A lone tryptophan sits in a loop just ahead of a short strand in our target, a CBS domain-containing protein from Pseudonocardia. The binder is a nanobody. All structures and binding effects here are computed rather than measured, and may be mistaken.

Target sequence: MRVQDVMRRAGTVEAGMPIPTASAVLAARGDEVAPVADSSGRLVGVVTRGDLAGPVLPNGWQLELDPEAVVAAVMTHRPVVVRPGDDLGAVVSLMRTRALPAVAVGDGARVVGVLLLADAARAVDPVGR

Starting nanobody: QVQLQESGGGLEQAGDSLRLSCAASGLIFSDSNMGWFRQAPGKEREFVAYIKWSGAVKYYTNSVKGRFTISRDNAKNTVYLQMNSLKPEDTAVYYCARTTQYIGPFYPSVYDYWGQGTQVTVSS

Here is the predicted structure of the unmutated complex.
Amino acid sequence: MRVQDVMRRAGTVEAGMPIPTASAVLAARGDEVAPVADSSGRLVGVVTRGDLAGPVLPNGWQLELDPEAVVAAVMTHRPVVVRPGDDLGAVVSLMRTRALPAVAVGDGARVVGVLLLADAARAVDPVGR
Amino acid sequence: QVQLQESGGGLEQAGDSLRLSCAASGLIFSDSNMGWFRQAPGKEREFVAYIKWSGAVKYYTNSVKGRFTISRDNAKNTVYLQMNSLKPEDTAVYYCARTTQYIGPFYPSVYDYWGQGTQVTVSS
């Protein structure tokens, strides 16, 4: 099984996009994760809905977020990039070892999708939910 | 070789303030998410505060919110913990730690480098 068999094709968001705007874009598209591009279209990060919304914290804990922050401030920068033809089992092992919830999927210089660990793990280990 | 060096610990009175510093070397600090943990005698190491590499995202445990402030200076490769309104229950060894991981920043196991610790003691 290859990365391309399980990856999601996801539209990019811009690194300079305001966080509320990016959150609305992901929600409208039904995306959990998006690649992040700079103004020249180059991949610079990966961002999740959790990154944009902030995590659900234990009761009474505090999140502090800069109100002027843009996607670049909360994204995973310098993301791990894998290829569509890469072996899925090997990529799942990498993602688990490095605790990566998502990786970018690239075909040469362009991003073509994202691979979520949850999707990839389900595909290689179909038992248990 | 990666080093994290805490400093600024000491003996304080309840209600006082103290600032801890953690100087990092041998790593790419601008990629590093930083956390402060503490360990009181006979207790497990517990999460105190976290700051993302960008400085834009910070988390605080319930017992320190509103009293402690985490900050970073990427030009100096240093993370800080400003501790105001100290209480005796803040007495612990304080550790700084680094992770580049994005899952579970509240757990020690996701951090790959640790400082030696600095003692903070708060008396009544």

Numbering is sequential along each chain, with no antibody scheme. Residues belong to the binder unless marked as the target's. Each design is compared with its parent, the best so far.

## Design 1

Would a K58A, Y59I variant outcompete the starting nanobody?

Result: No, it is predicted to lose. Neither has a reliable pose, so contacts cannot explain this CDR2 change.

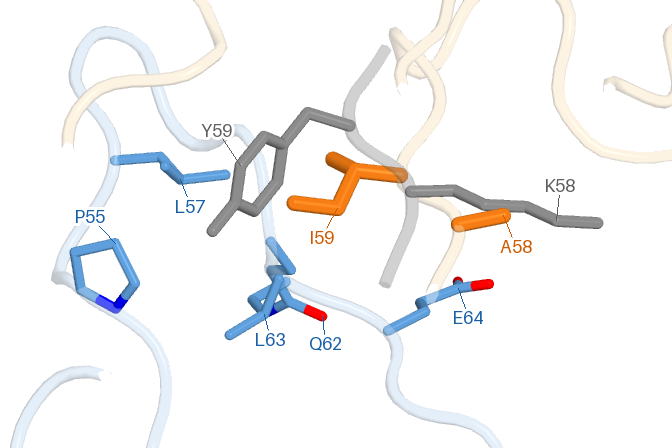
K58A and Y59I near target L57 and E64, with old side chains gray, new ones orange and target residues blue. Dashes in these pictures mark polar contacts in a single prediction; a bond that most other predictions lack is treated as absent in the text.

## Design 2

How do D31E in CDR1 and A56I in CDR2 affect binding strength?

Result: Predicted strength decreases. The longer acid and bulkier hydrophobe leave the pose unresolved.

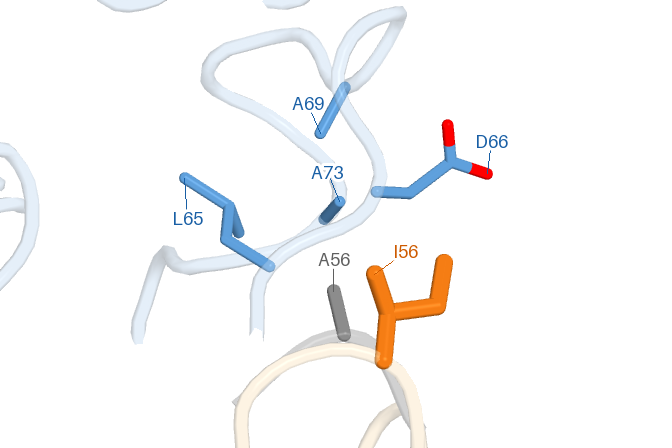
A56I beside target D66 and A73.

## Design 3

Is D31Y, with F106V in CDR3, a favorable change?

Result: No, it is modelled as unfavorable. Again there is no dependable pose to interpret.

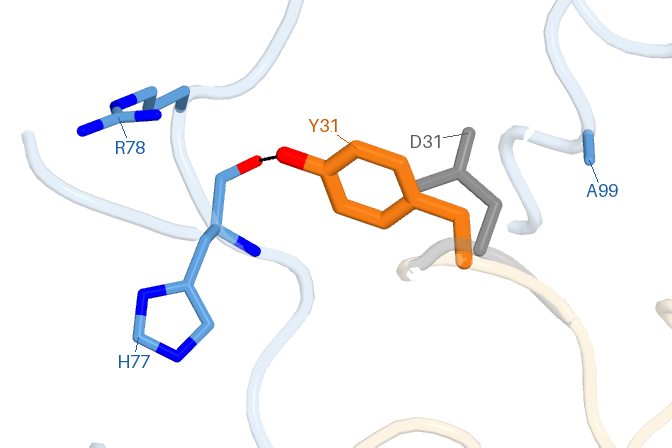
D31Y near target H77 and R78, with the parent overlaid on the variant's pose.

## Design 4

Do Y59V and F106L strengthen or weaken the complex?

Result: They are predicted to strengthen it, and both are kept. A pose emerges, with V59 against target L57 and L106 against target P58 and W61. These smaller aliphatic side chains plausibly suit the hydrophobic loop, though neither is tested alone.

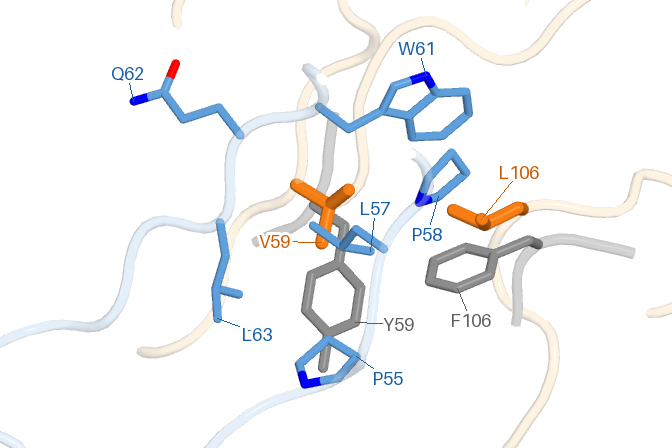
Y59V and F106L near target L57, P58 and W61.

## Design 5

What happens to binding with V57M in CDR2 and P105K in CDR3?

Result: Predicted binding increases, and both carry forward. V57 only grazes the target, whereas the longer, flexible M57 nestles against target D51, G54, L63 and L65. K52 also gains a salt bridge to target D51. Position 105 makes no lasting contact either way, so methionine is the likelier contributor.

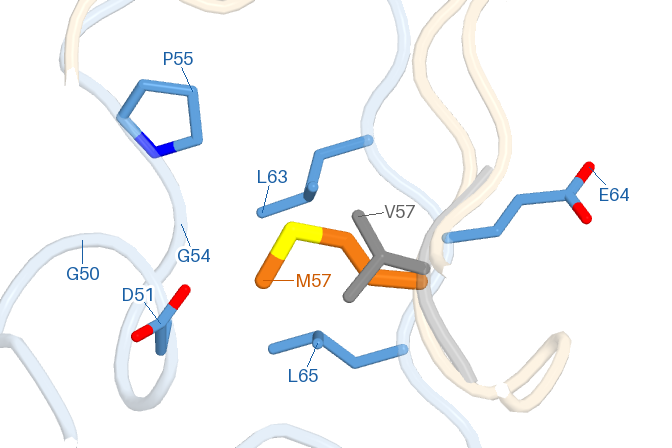
V57M among target D51, G54, L63 and L65.

## Design 6

Would an A56E, L106E variant outcompete the parent?

Result: No, it is expected to lose badly. In the parent, A56 rests on target A73 and shares a backbone hydrogen bond with target D66, while L106 covers target W61. The variant has no reliable pose, perhaps because charges now face an acid and a hydrophobic ring.

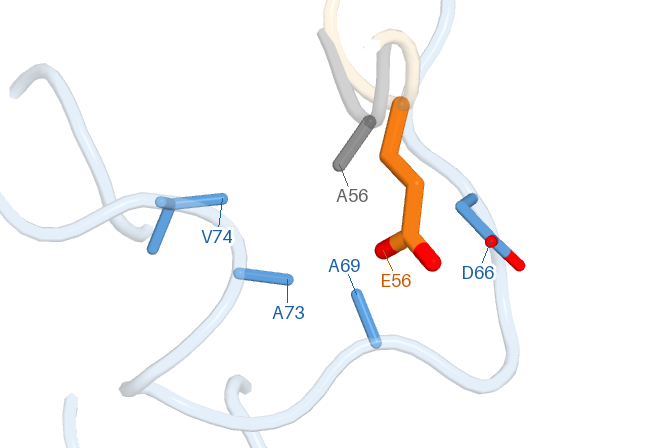
A56E near target D66 and A73, overlaid on the parent's pose.

## Design 7

What is the impact of D31E and V59G?

Result: Computed binding strength falls sharply. D31 hydrogen-bonds to target H77 and forms a salt bridge with target R78; E31 merely brushes that arginine. Glycine gives up valine's packing on target L57, and framework contacts with target G60, W61 and Q62 are lost. Either substitution could be responsible.

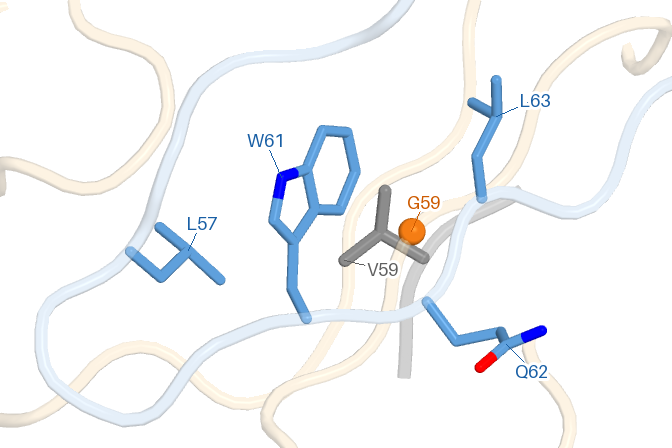
V59G near target L57, W61 and Q62.

## Design 8

Are A56L and, in CDR3, Q101N favorable?

Result: No, they are predicted to be very unfavorable. L56 still meets target A73 but loses the backbone bond to target D66, and W53 slips off that alanine. Position 101 only skims target A99 before and after, which points to crowding at 56.

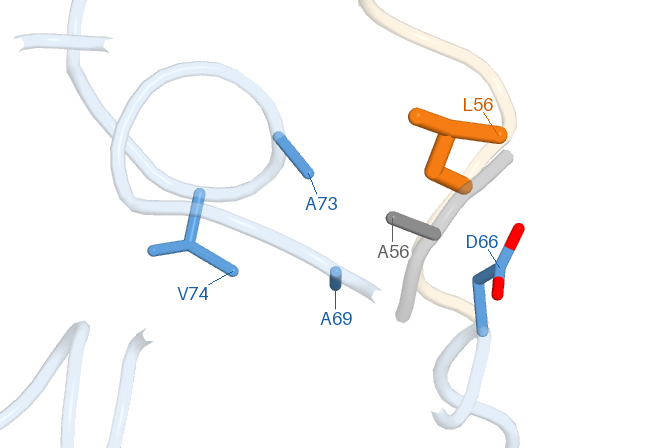
A56L beside target D66 and A73.

## Design 9

Do M57Q and Y102H strengthen or weaken the complex?

Result: Neither, in the prediction, so the parent stays. Q57 trades some packing for a hydrogen bond to the backbone of target D51. In CDR3, H102 hydrogen-bonds to target T76, where tyrosine packs. Polar contacts may be compensating for lost hydrophobic ones.

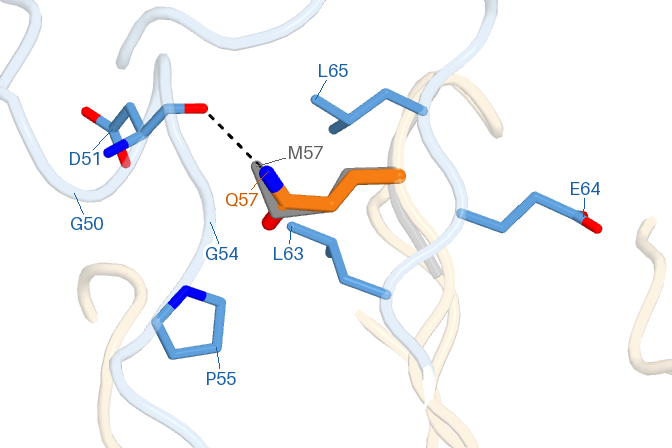
M57Q among target D51, L63 and L65.

## Design 10

What happens to binding with Y102T and L106F?

Result: Predicted binding stays about level, and neither is kept. F106 reaches target P55 and L57 as well as W61, but the small T102 loosens its hold on target T76 and the K52 salt bridge goes. Gains and losses may cancel.

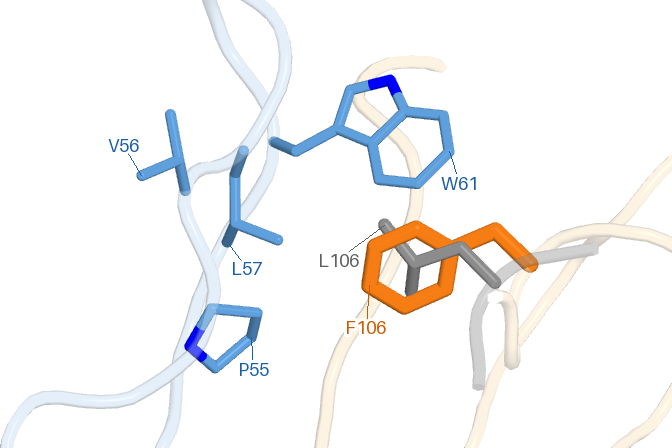
L106F against target P55, L57 and W61.

## Design 11

Would an A56I, K58L variant beat the parent?

Result: No, it is predicted to lose heavily, with no settled pose. The parent's A56 and K58 bond backbone to backbone with target D66 and E64, like paired strands. Bulk at 56 may obstruct that pairing, and leucine removes a positive charge beside an acid.

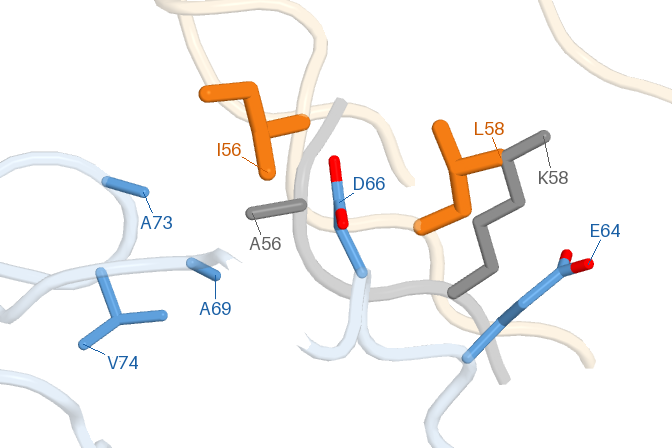
A56I and K58L near target E64, D66 and A73.

## Design 12

How do I28D in CDR1 and L106Y affect binding strength?

Result: Modelled strength decreases. I28 scarcely reaches target R78, while D28 forms a salt bridge with it, and Y106 adds target L57 to its packing. However, W53 loses its contacts with target A73 and M75, and K52 its salt bridge, apparently outweighing the gains.

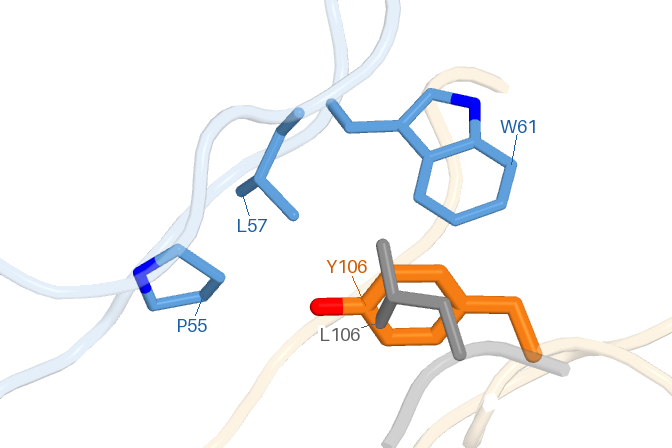
L106Y against target L57 and W61.

## Design 13

Is S30R in CDR1, paired with L106Y, favorable?

Result: No, the prediction is unfavorable. S30 lightly touches target H77, whereas R30 brings a positive charge near target R78, inviting repulsion. W53 again leaves target A73, so the tyrosine shared with the previous design is also suspect.

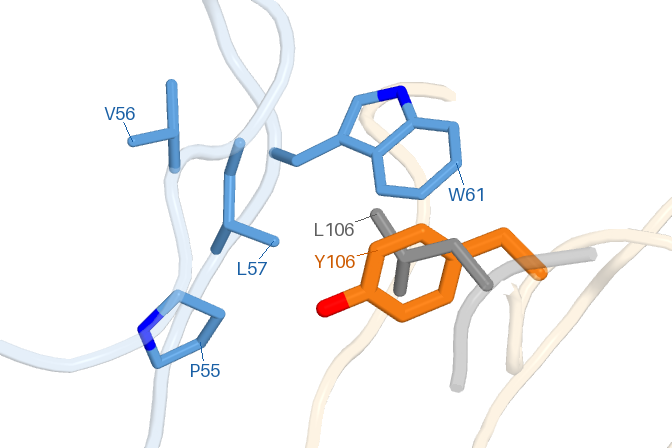
L106Y near target P55, L57 and W61.

## Design 14

Do S30T and Q101M strengthen or weaken the complex?

Result: They are computed to strengthen it, and both join the parent. T30, like serine, only brushes target H77. M101 packs against target A99, which glutamine hardly reaches, so added hydrophobic contact is the likelier cause.

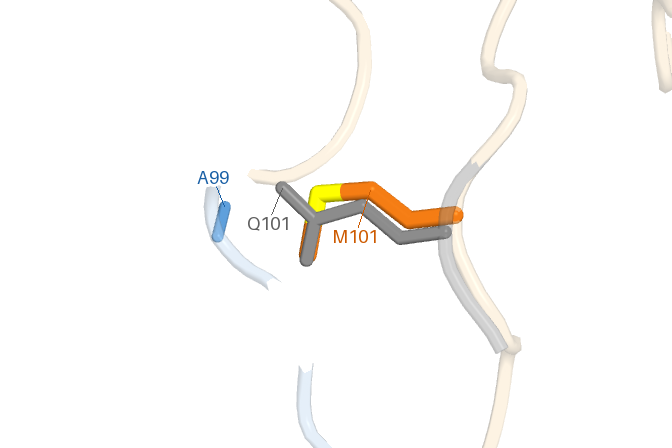
Q101M beside target A99.

## Design 15

What happens to binding with K58A and, in CDR3, G104D?

Result: Predicted binding drops steeply, and the pose becomes uncertain. In the parent, K58 pairs with the backbone of target E64 and G104 grazes target P55. This design alone cannot separate losing the lysine from adding the acid.

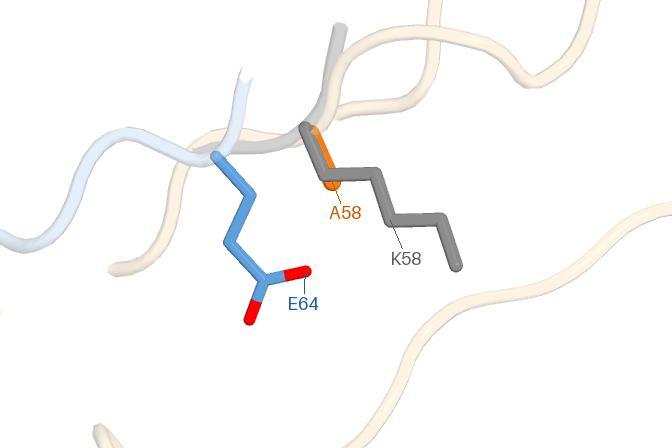
K58A near target E64, overlaid on the parent's pose.

## Design 16

Would a W53A, L106F variant outcompete the parent?

Result: No, it is expected to lose. In CDR2, W53 lies against target A73 and H77 and hydrogen-bonds to the backbone of target M75; alanine keeps none of this. F106 adds target L57 and is part of an earlier tie, making the missing tryptophan the probable cause.

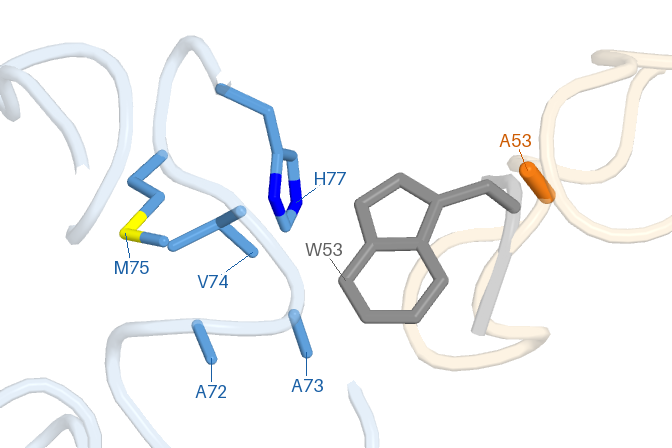
W53A near target A73, M75 and H77.

## Design 17

What is the impact of S32Y in CDR1 with G104D?

Result: Predicted binding strength increases, and both are kept. Position 32 has no lasting contact either way, and D104 only skims target G50 and P55, so the effect may be indirect. T30 gains a backbone hydrogen bond to target H77, and M101 settles on target T76 and H77, while D31 and K52 lose some polar contacts. Tolerance of D104 here casts suspicion on K58A in design 15.

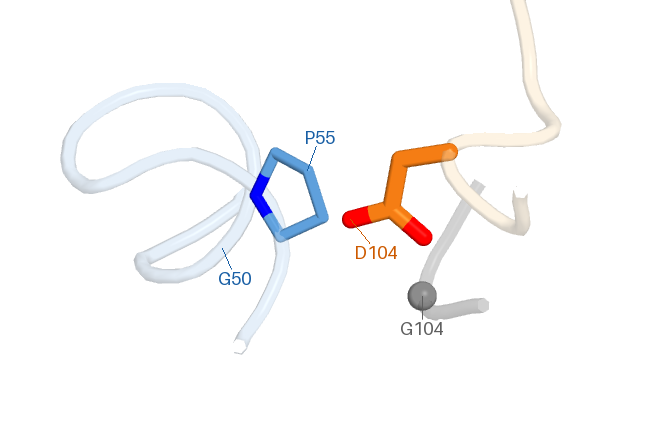
G104D near target G50 and P55, with the parent overlaid on the variant's pose.

## Design 18

Are K58A and K105L favorable?

Result: No, they are modelled as strongly unfavorable. A58 keeps the backbone bond to target E64 but loses lysine's packing on it. Unlike K105, L105 packs against target P55, yet M101 loses target T76 and H77, and Y102 loses target L100. Every design replacing K58 fares worse, although each has a second substitution.

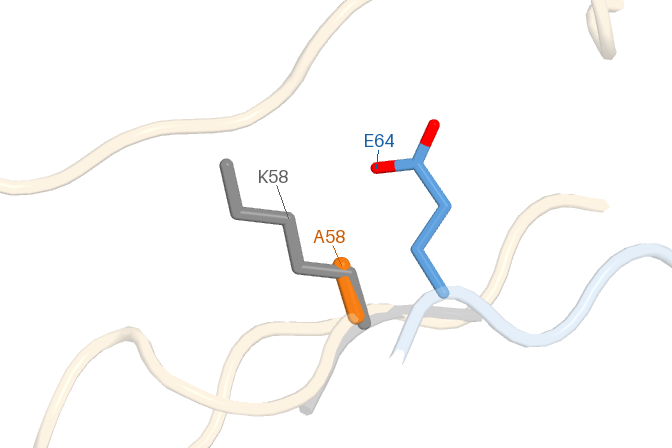
K58A beside target E64.

## What this target wants

The best overall is design 17, predicted to bind far better than the start. It carries S30T, S32Y, V57M, Y59V, Q101M, G104D, P105K and F106L.

Final nanobody: QVQLQESGGGLEQAGDSLRLSCAASGLIFTDYNMGWFRQAPGKEREFVAYIKWSGAMKVYTNSVKGRFTISRDNAKNTVYLQMNSLKPEDTAVYYCARTTMYIDKLYPSVYDYWGQGTQVTVSS

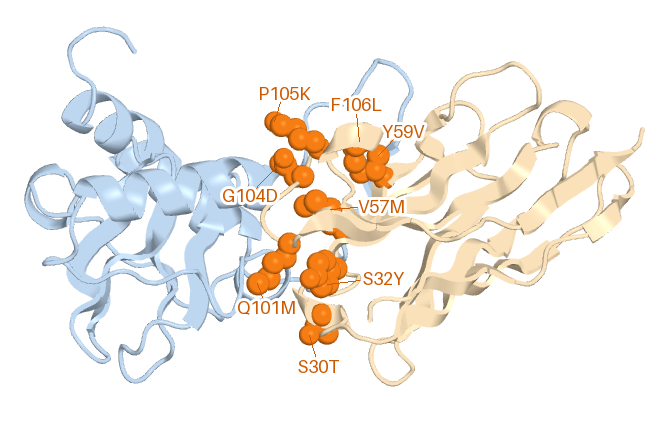
The final complex, with the target pale blue, the binder pale orange and changed side chains as orange spheres.

The predictions favor backbone pairing of A56, K58 and Y60 with target D66, E64 and Q62. Position 56 seems to need a small side chain and 58 its lysine. Between them, a long, flexible residue suits target L63 and L65: methionine, or possibly glutamine.

The target's hydrophobic loop favors valine at 59 against its L57, and leucine or perhaps phenylalanine at 106 against its W61, which framework F47 and T61 also contact. Nearby, W53 covers target A73 and H77, M101 and Y102 pack around target T76, and D31 pairs with target R78.

The predictions argue against bulk at 56, glycine at 59, losing W53 or K58, arginine at 30, and glutamate or tyrosine at 106. Because substitutions always come in pairs, each of these lessons is an inference.